A tyrosine on one of the target's loops lies beside a stretch of β-strands, and the starting minibinder met its ring from several sides. The target was the DUF7770 domain-containing protein from Eurotiomycetidae.

Target sequence: MSFNPVHFVPASEKASMLALPVRSILAVGHRQKADTNHWCLYLSTPQNTSVRIDCQPSYSVPSTVLPGGSKANVVISRLNCPVSMEAEKSFDLAVKPNLTAADVYNTIIEHNRHKYEFDSEGVGCRCWTSGQLDFLLQQQILTNASEVAAVKEGILKLWPAGTPLALDQGAYYQ

Starting binder: RLLSFEEALEKKFYRALYQVDDIEELKQYLKKLLEILKEEQPVTKEDLDIYEKQYKKYVKLFKEKKQ

A model of the two together, with the target as the first chain:
């Protein structure tokens, strides 16, 4: 049985989720234990709803590149809110016109951006988020390079205080 | 190092507490996290008992946090 990193929440809404128009993409940092933030992406959808794309460690599926690490789960959730109230820091990024959630999802999958690994400490989501912003800008899904640069600088801080936080490294696998 | 079922569950549930704003979304998400873990490792009856205990704990913590 091969490993499938991608999961939709709820799975029954995968098709309807992917059909949604996306008005912007938010990069959002949340509180975490161990003096870090968990970062992920929210696709802003109509009526103050969103689709969250969250790359998180599986903790249980062994890495193949990073010693002692684990392969990621990419959890894609339909949310009744535009961003979590638990967000410590949020950046709103402009997107190309007529963007759908499917455009973002398919681009990520077609370029194997979901095949990612966390290190032995279970960190790497900030690296993944930062890398996706660069990638989505390169793919012309994101349209404003200055916005991407600002988010990448924000990811190098521990929120809410804004103190420096060195970027940890994840890896992509085949 | 890879985490045990209980350790992985705790980390995943803690993260959910700080990402989800609605109790019904939390319940759905916590159940999905179990389904994901079942695909990734063998799950014993003892593990399922731990899941039920942790599910109740985190639903309660969520409600208290929203007060």

All structures came from models, and their effects on binding were computed, not measured. The tyrosine is target Y59. Below, mutations and unlabelled residues belong to the binder.

## K11A+Y29R

K11, in helix 1, lay against target Y59. Y29, in helix 2, touched target V9 and V75 and hydrogen-bonded to target Q56. The variant ranked far lower, and the model could not place it reliably. Shortening the lysine or putting a charge beside the valines may have been responsible.

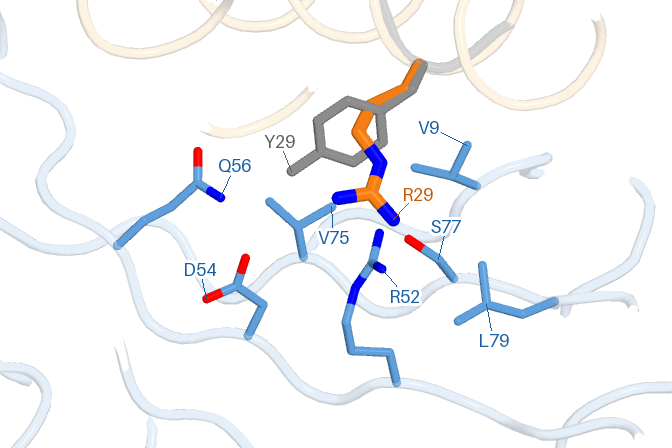
Y29R laid onto the earlier pose near target V9, Q56 and V75, with the old side chain gray, the new one orange and target residues blue. Here and below, any dashes link polar atoms that lie close in one sampled model; the description keeps to bonds found in a majority of the models.

## K12L+L37T

K12 hydrogen-bonded to target N73 and the P57 backbone and touched target Y59, while L37 grazed target S60. Predicted binding was sharply reduced. L12 kept only the ring contact, and T37 made no lasting contact. Losing the lysine's hydrogen-bonding amine was the likelier cause.

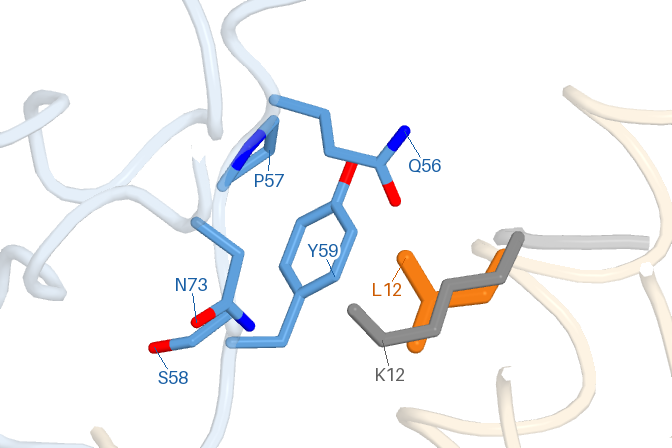
K12L with target P57, Y59 and N73.

## Y14D+D21S

Y14 rested against target K33. D21, in the loop after helix 1, hydrogen-bonded to target S84 and the M85 backbone but sat near the like charge of target E86. The predicted effect was positive, and this became the parent sequence. D14 formed a salt bridge with target K33, while S21 kept the hydrogen bonds without the charge. Both plausibly improved the electrostatic match.

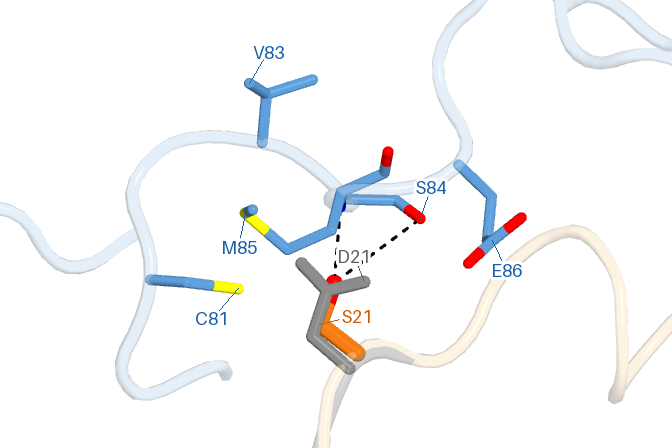
D21S with target S84, M85 and E86.

## L17V+Q28F

L17 brushed target E86, and Q28 in helix 2 touched target V9. The pair was computed to be strongly unfavorable. V17 stayed marginal and F28 reached target V9 and P10, but neighbors lost contacts with target H7, H30 and H38. The ring may have shifted the binder, or valine weakened helix 1.

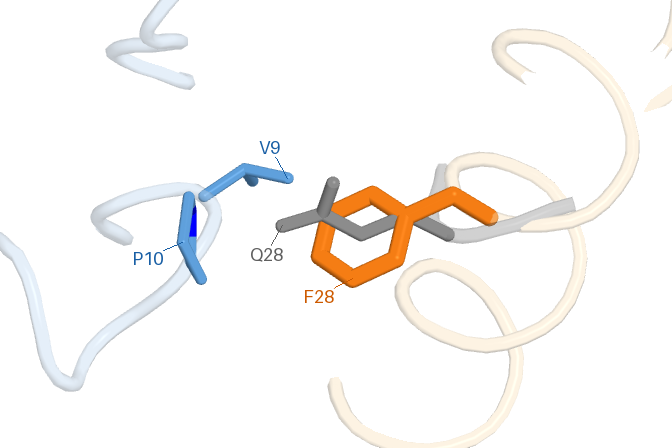
Q28F with target V9 and P10.

## E25D+Y29M

E25 lay against target L79, and Y29 touched target V75 and hydrogen-bonded to target Q56. This variant ranked lower. D25 traded its contact for a salt bridge with target R52, and M29 kept only target V75. The new ion pair apparently did not make up for the glutamate's reach and the tyrosine's hydroxyl.

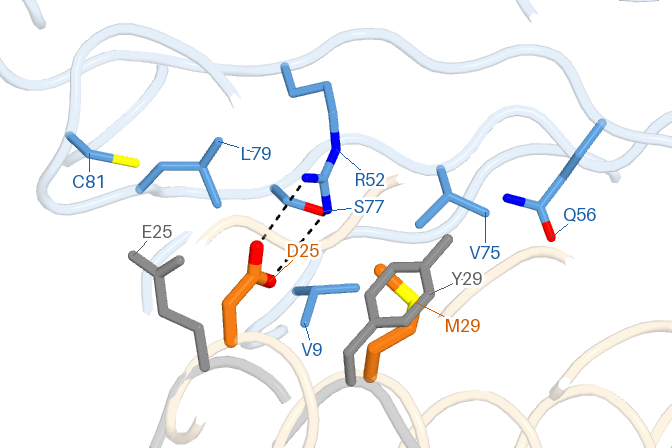
Y29M and E25D with target R52, Q56, V75 and L79.

## L2M+L37I

Near the N-terminus, L2 contacted target S60 and P62, while L37 skimmed target S60. Predicted binding was essentially unchanged. M2 lay against target Y59 and S60, and I37 had no steady partner, suggesting that both positions tolerated similar hydrophobic residues.

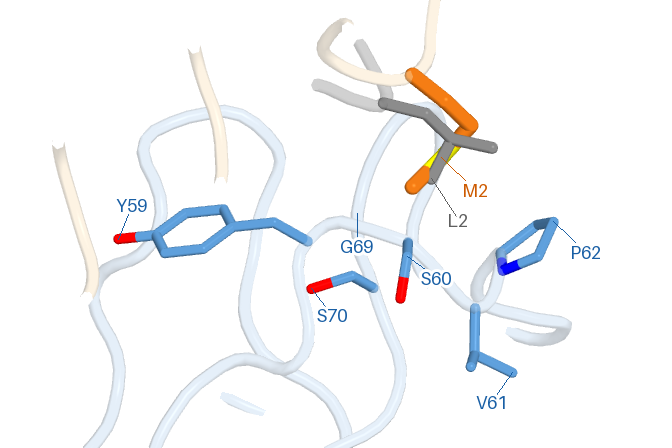
L2M with target Y59, S60 and P62.

## E25G+E39R

E25 touched target L79, and E39, late in helix 2, just reached target H7. These mutations were expected to hurt. G25 lost its contact and R39 remained peripheral. Glycine removed a side chain from the interface and may also have loosened the helix.

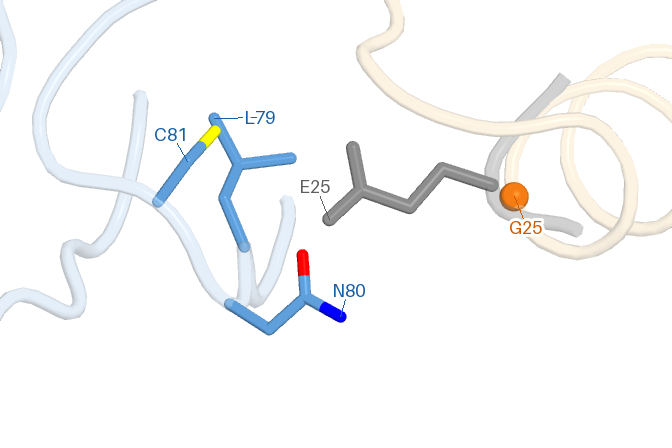
E25G with target L79, N80 and C81.

## Y18E+Q28F

Y18 in helix 1 lay along target R31 and K33, and Q28 touched target V9. The predicted effect was strongly negative. E18 touched only target Q32 and formed no salt bridge, suggesting that the ring suited those long basic side chains better than a charge did. F28 again reached target V9 and P10 and could share the blame.

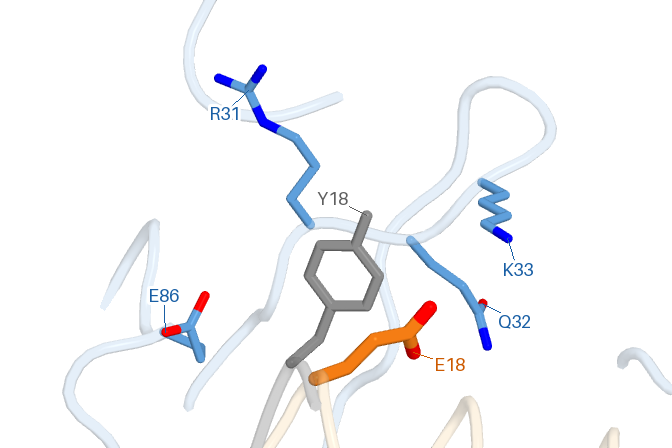
Y18E with target R31, Q32 and K33.

## K11R+L33A

K11 leaned on target Y59, and L33 had slight contact with target Q56. Predicted binding was reduced. R11 still met the ring, A33 lost touch with the target, and K12 lost a hydrogen bond to the target S58 backbone. Alanine may have weakened the binder's own packing.

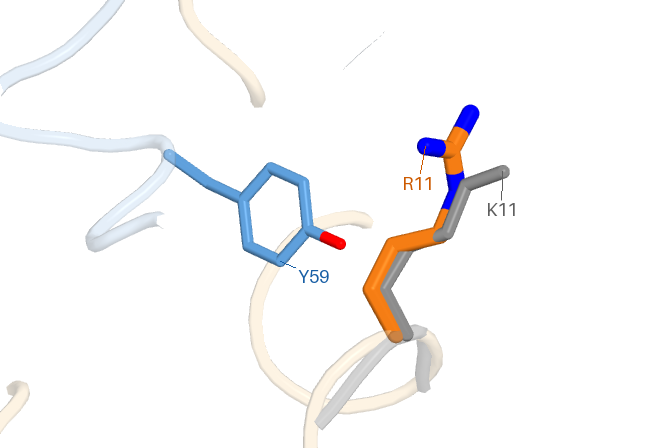
K11R with target Y59.

## R1I+K65Y

R1 made a backbone hydrogen bond with target G68, and K65 in helix 3 formed a salt bridge with target E86. The variant ranked lower. I1 made no stable contact, and Y65 touched and hydrogen-bonded to target E86. A neutral hydroxyl may have been a poorer partner for that acid, and the N-terminus also lost its hold.

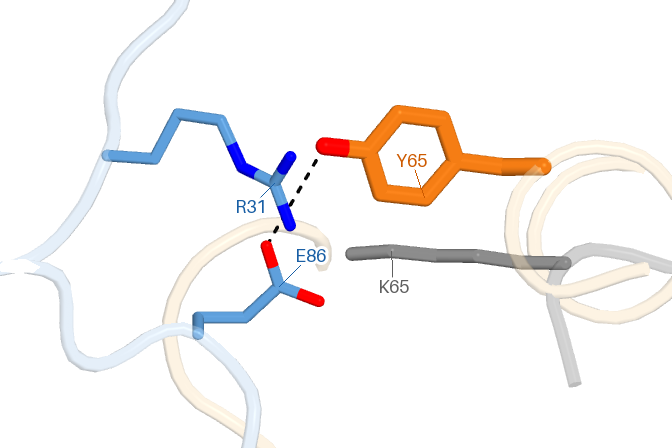
K65Y with target R31 and E86.

## R15Q+E39M

R15 hydrogen-bonded to target H38 and Y59 and touched target Q56, while E39 grazed target H7. Predicted binding was improved, and both mutations were carried forward. Q15 hydrogen-bonded to target Q32 and the R31 backbone, and M39 stayed marginal. A neutral amide probably suited this partly basic patch, though the two effects were not separated.

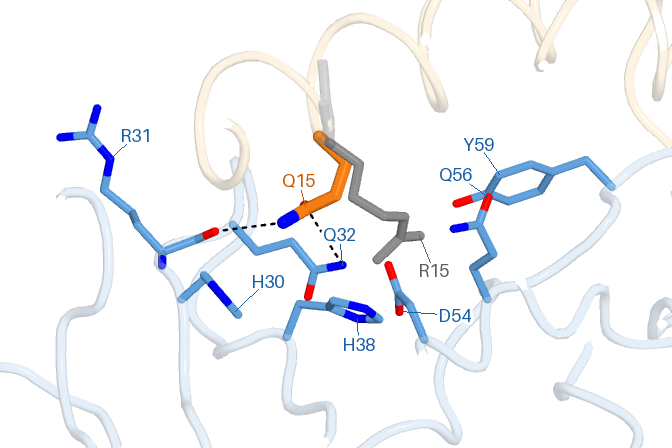
R15Q with target R31, Q32, H38 and Y59.

## E25Y+E40F

In the new parent, E25 touched target L79 and formed a salt bridge with target R52. E40 hydrogen-bonded to target S60 and N73 and lay against target F3 and V61. The variant ranked far lower, with no dependable binding arrangement. The rings may have been too bulky, and phenylalanine could not supply the hydrogen bonds.

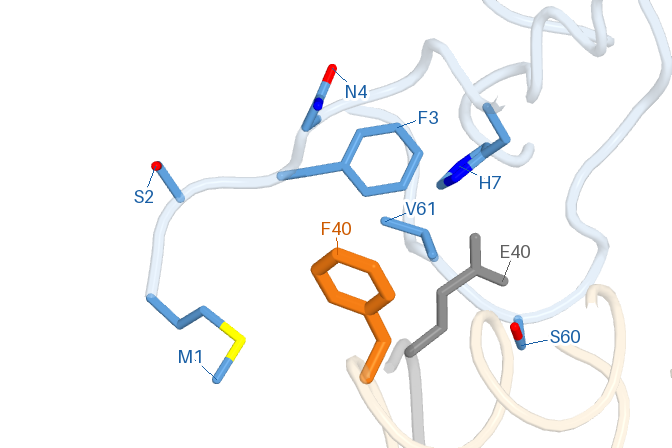
E40F with target F3, S60 and V61.

## Q15S+Y18Q

Q15 hydrogen-bonded to target Q32 and the R31 backbone, and Y18 covered target R31, Q32 and K33. The change was computed to be unfavorable. S15 hardly reached target Q32, and Q18 kept only target R31. Serine was probably too short, and glutamine lacked the ring's broad face.

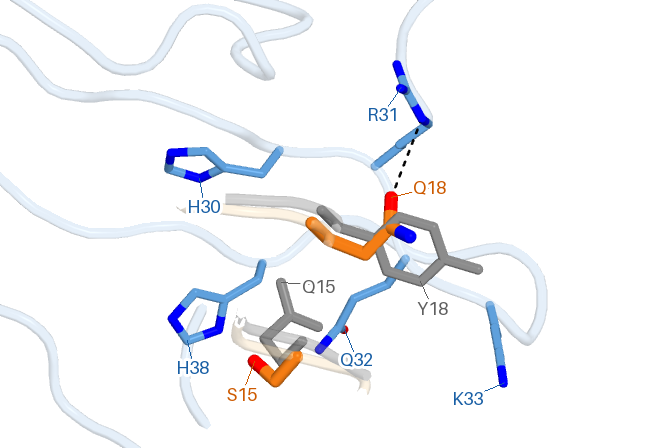
Y18Q and Q15S with target R31, Q32 and K33.

## A8I+V20Y

A8 in helix 1 only brushed target Y59, as loop residue V20 did target R52, S84 and E86. The pair was expected to help, and the variant became the parent sequence. I8 settled against target Y59 and S60, while Y20 lay against target R52 and hydrogen-bonded to it. Both larger side chains seemed to fill unused space.

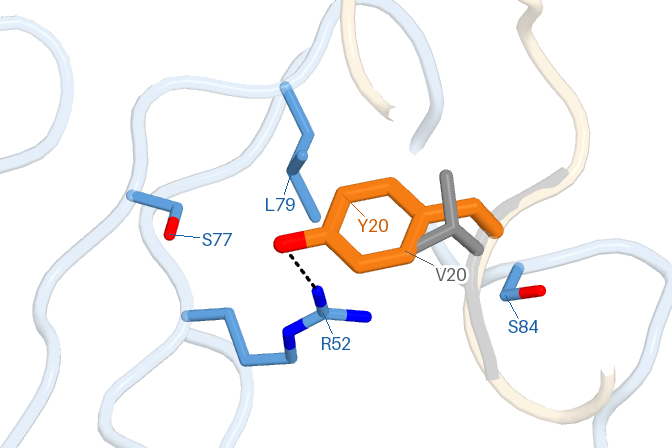
V20Y with target R52, S77, L79 and S84.

## E25L+I36V

E25 touched target L79 and now hydrogen-bonded to the target N80 backbone. I36 lay against target H7. Predicted binding was greatly reduced. L25 and V36 kept the nonpolar contacts, but that hydrogen bond disappeared, as did those from Q15 to target R31 and Q32. These small changes may have displaced the binder more widely.

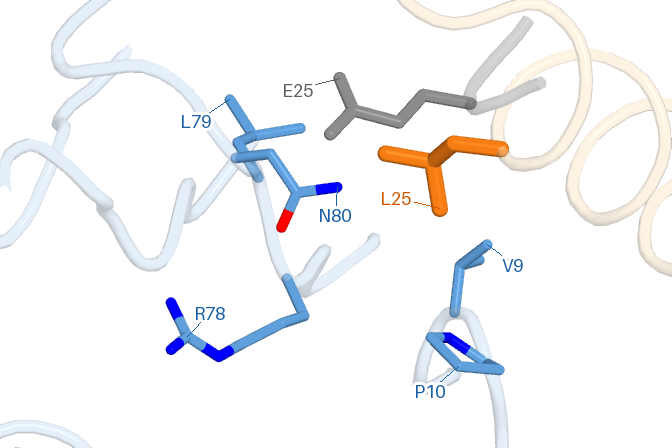
E25L with target L79 and N80.

## K11F+Q28M

K11 rested on target Y59, and Q28 lightly touched target V9 and P10. The predicted effect was strongly negative, and the model found no convincing placement. Both positions may have favored flexible side chains with polar ends, but there were no reliable contacts to explain the result.

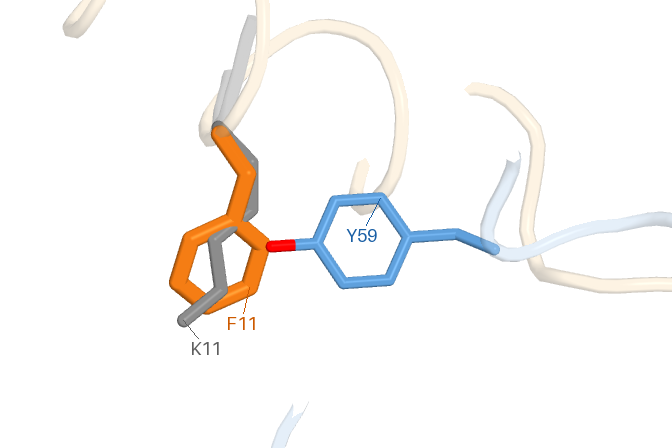
K11F laid onto the earlier pose beside target Y59.

## M39K+E40Q

M39 by now lay against target H7. E40 touched target F3 and V61 and hydrogen-bonded to target S60 and N73. Predicted binding was about the same, so the parent sequence stayed. K39 lost its contact, while Q40 kept all but the bond to target S60, which Q41 took over. Size and polarity seemed more important than charge at position 40.

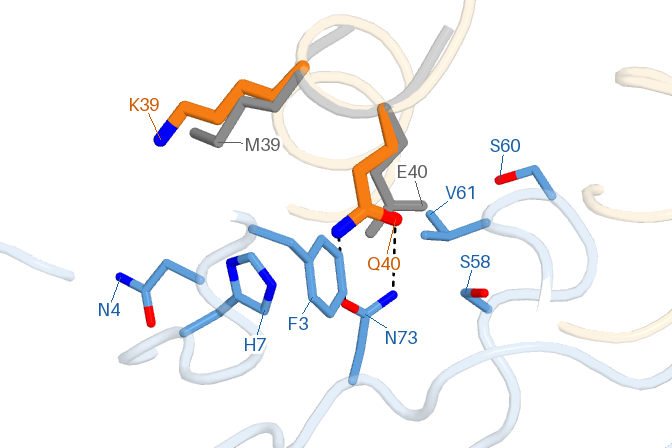
E40Q and M39K with target F3, H7, S60, V61 and N73.

## The resulting design

The best design carried A8I+Y14D+R15Q+V20Y+D21S+E39M. It ranked far higher than the start, with a confidently predicted interface.

Final binder: RLLSFEEILEKKFDQALYQYSDIEELKQYLKKLLEILKMEQPVTKEDLDIYEKQYKKYVKLFKEKKQ

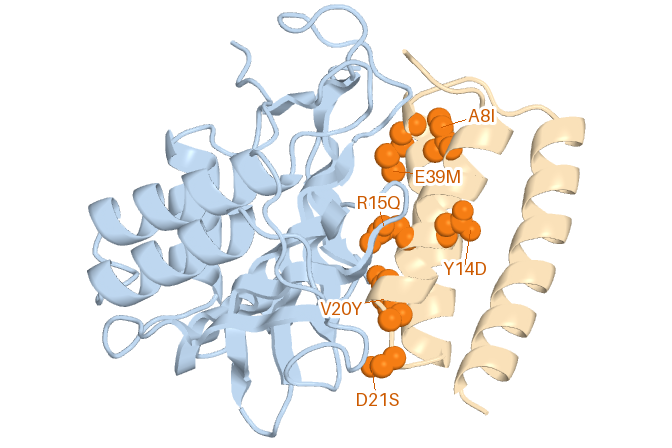
The final complex, with the target pale blue, the binder pale orange and mutated side chains as orange spheres.

## What the target wants

Because mutations came in pairs, individual preferences are inferences. The predictions favored surrounding target Y59 with L3, a sizeable hydrophobe at position 8, and lysines at 11 and 12, the latter hydrogen-bonding to nearby target residues. Along target R31 to K33, they favored an acid at 14, a glutamine at 15 and a tyrosine at 18. Q19 kept its hydrogen bonds to target R52, D54 and S84, followed by a tyrosine at 20 against target R52 and a small neutral residue at 21. Lysine at 65 suited target E86.

On helix 2, the predictions favored glutamate at 25, glutamine at 28, tyrosine at 29 and either glutamate or glutamine at 40, with K32 and I36 against target H7. Positions 2 and 39 appeared more permissive. They argued against an acid beside target E86, smaller side chains at 18, and hydrophobic replacements at 11, 12, 25, 28 or 40. Added bulk looked most useful where a small side chain had fallen just short of the target.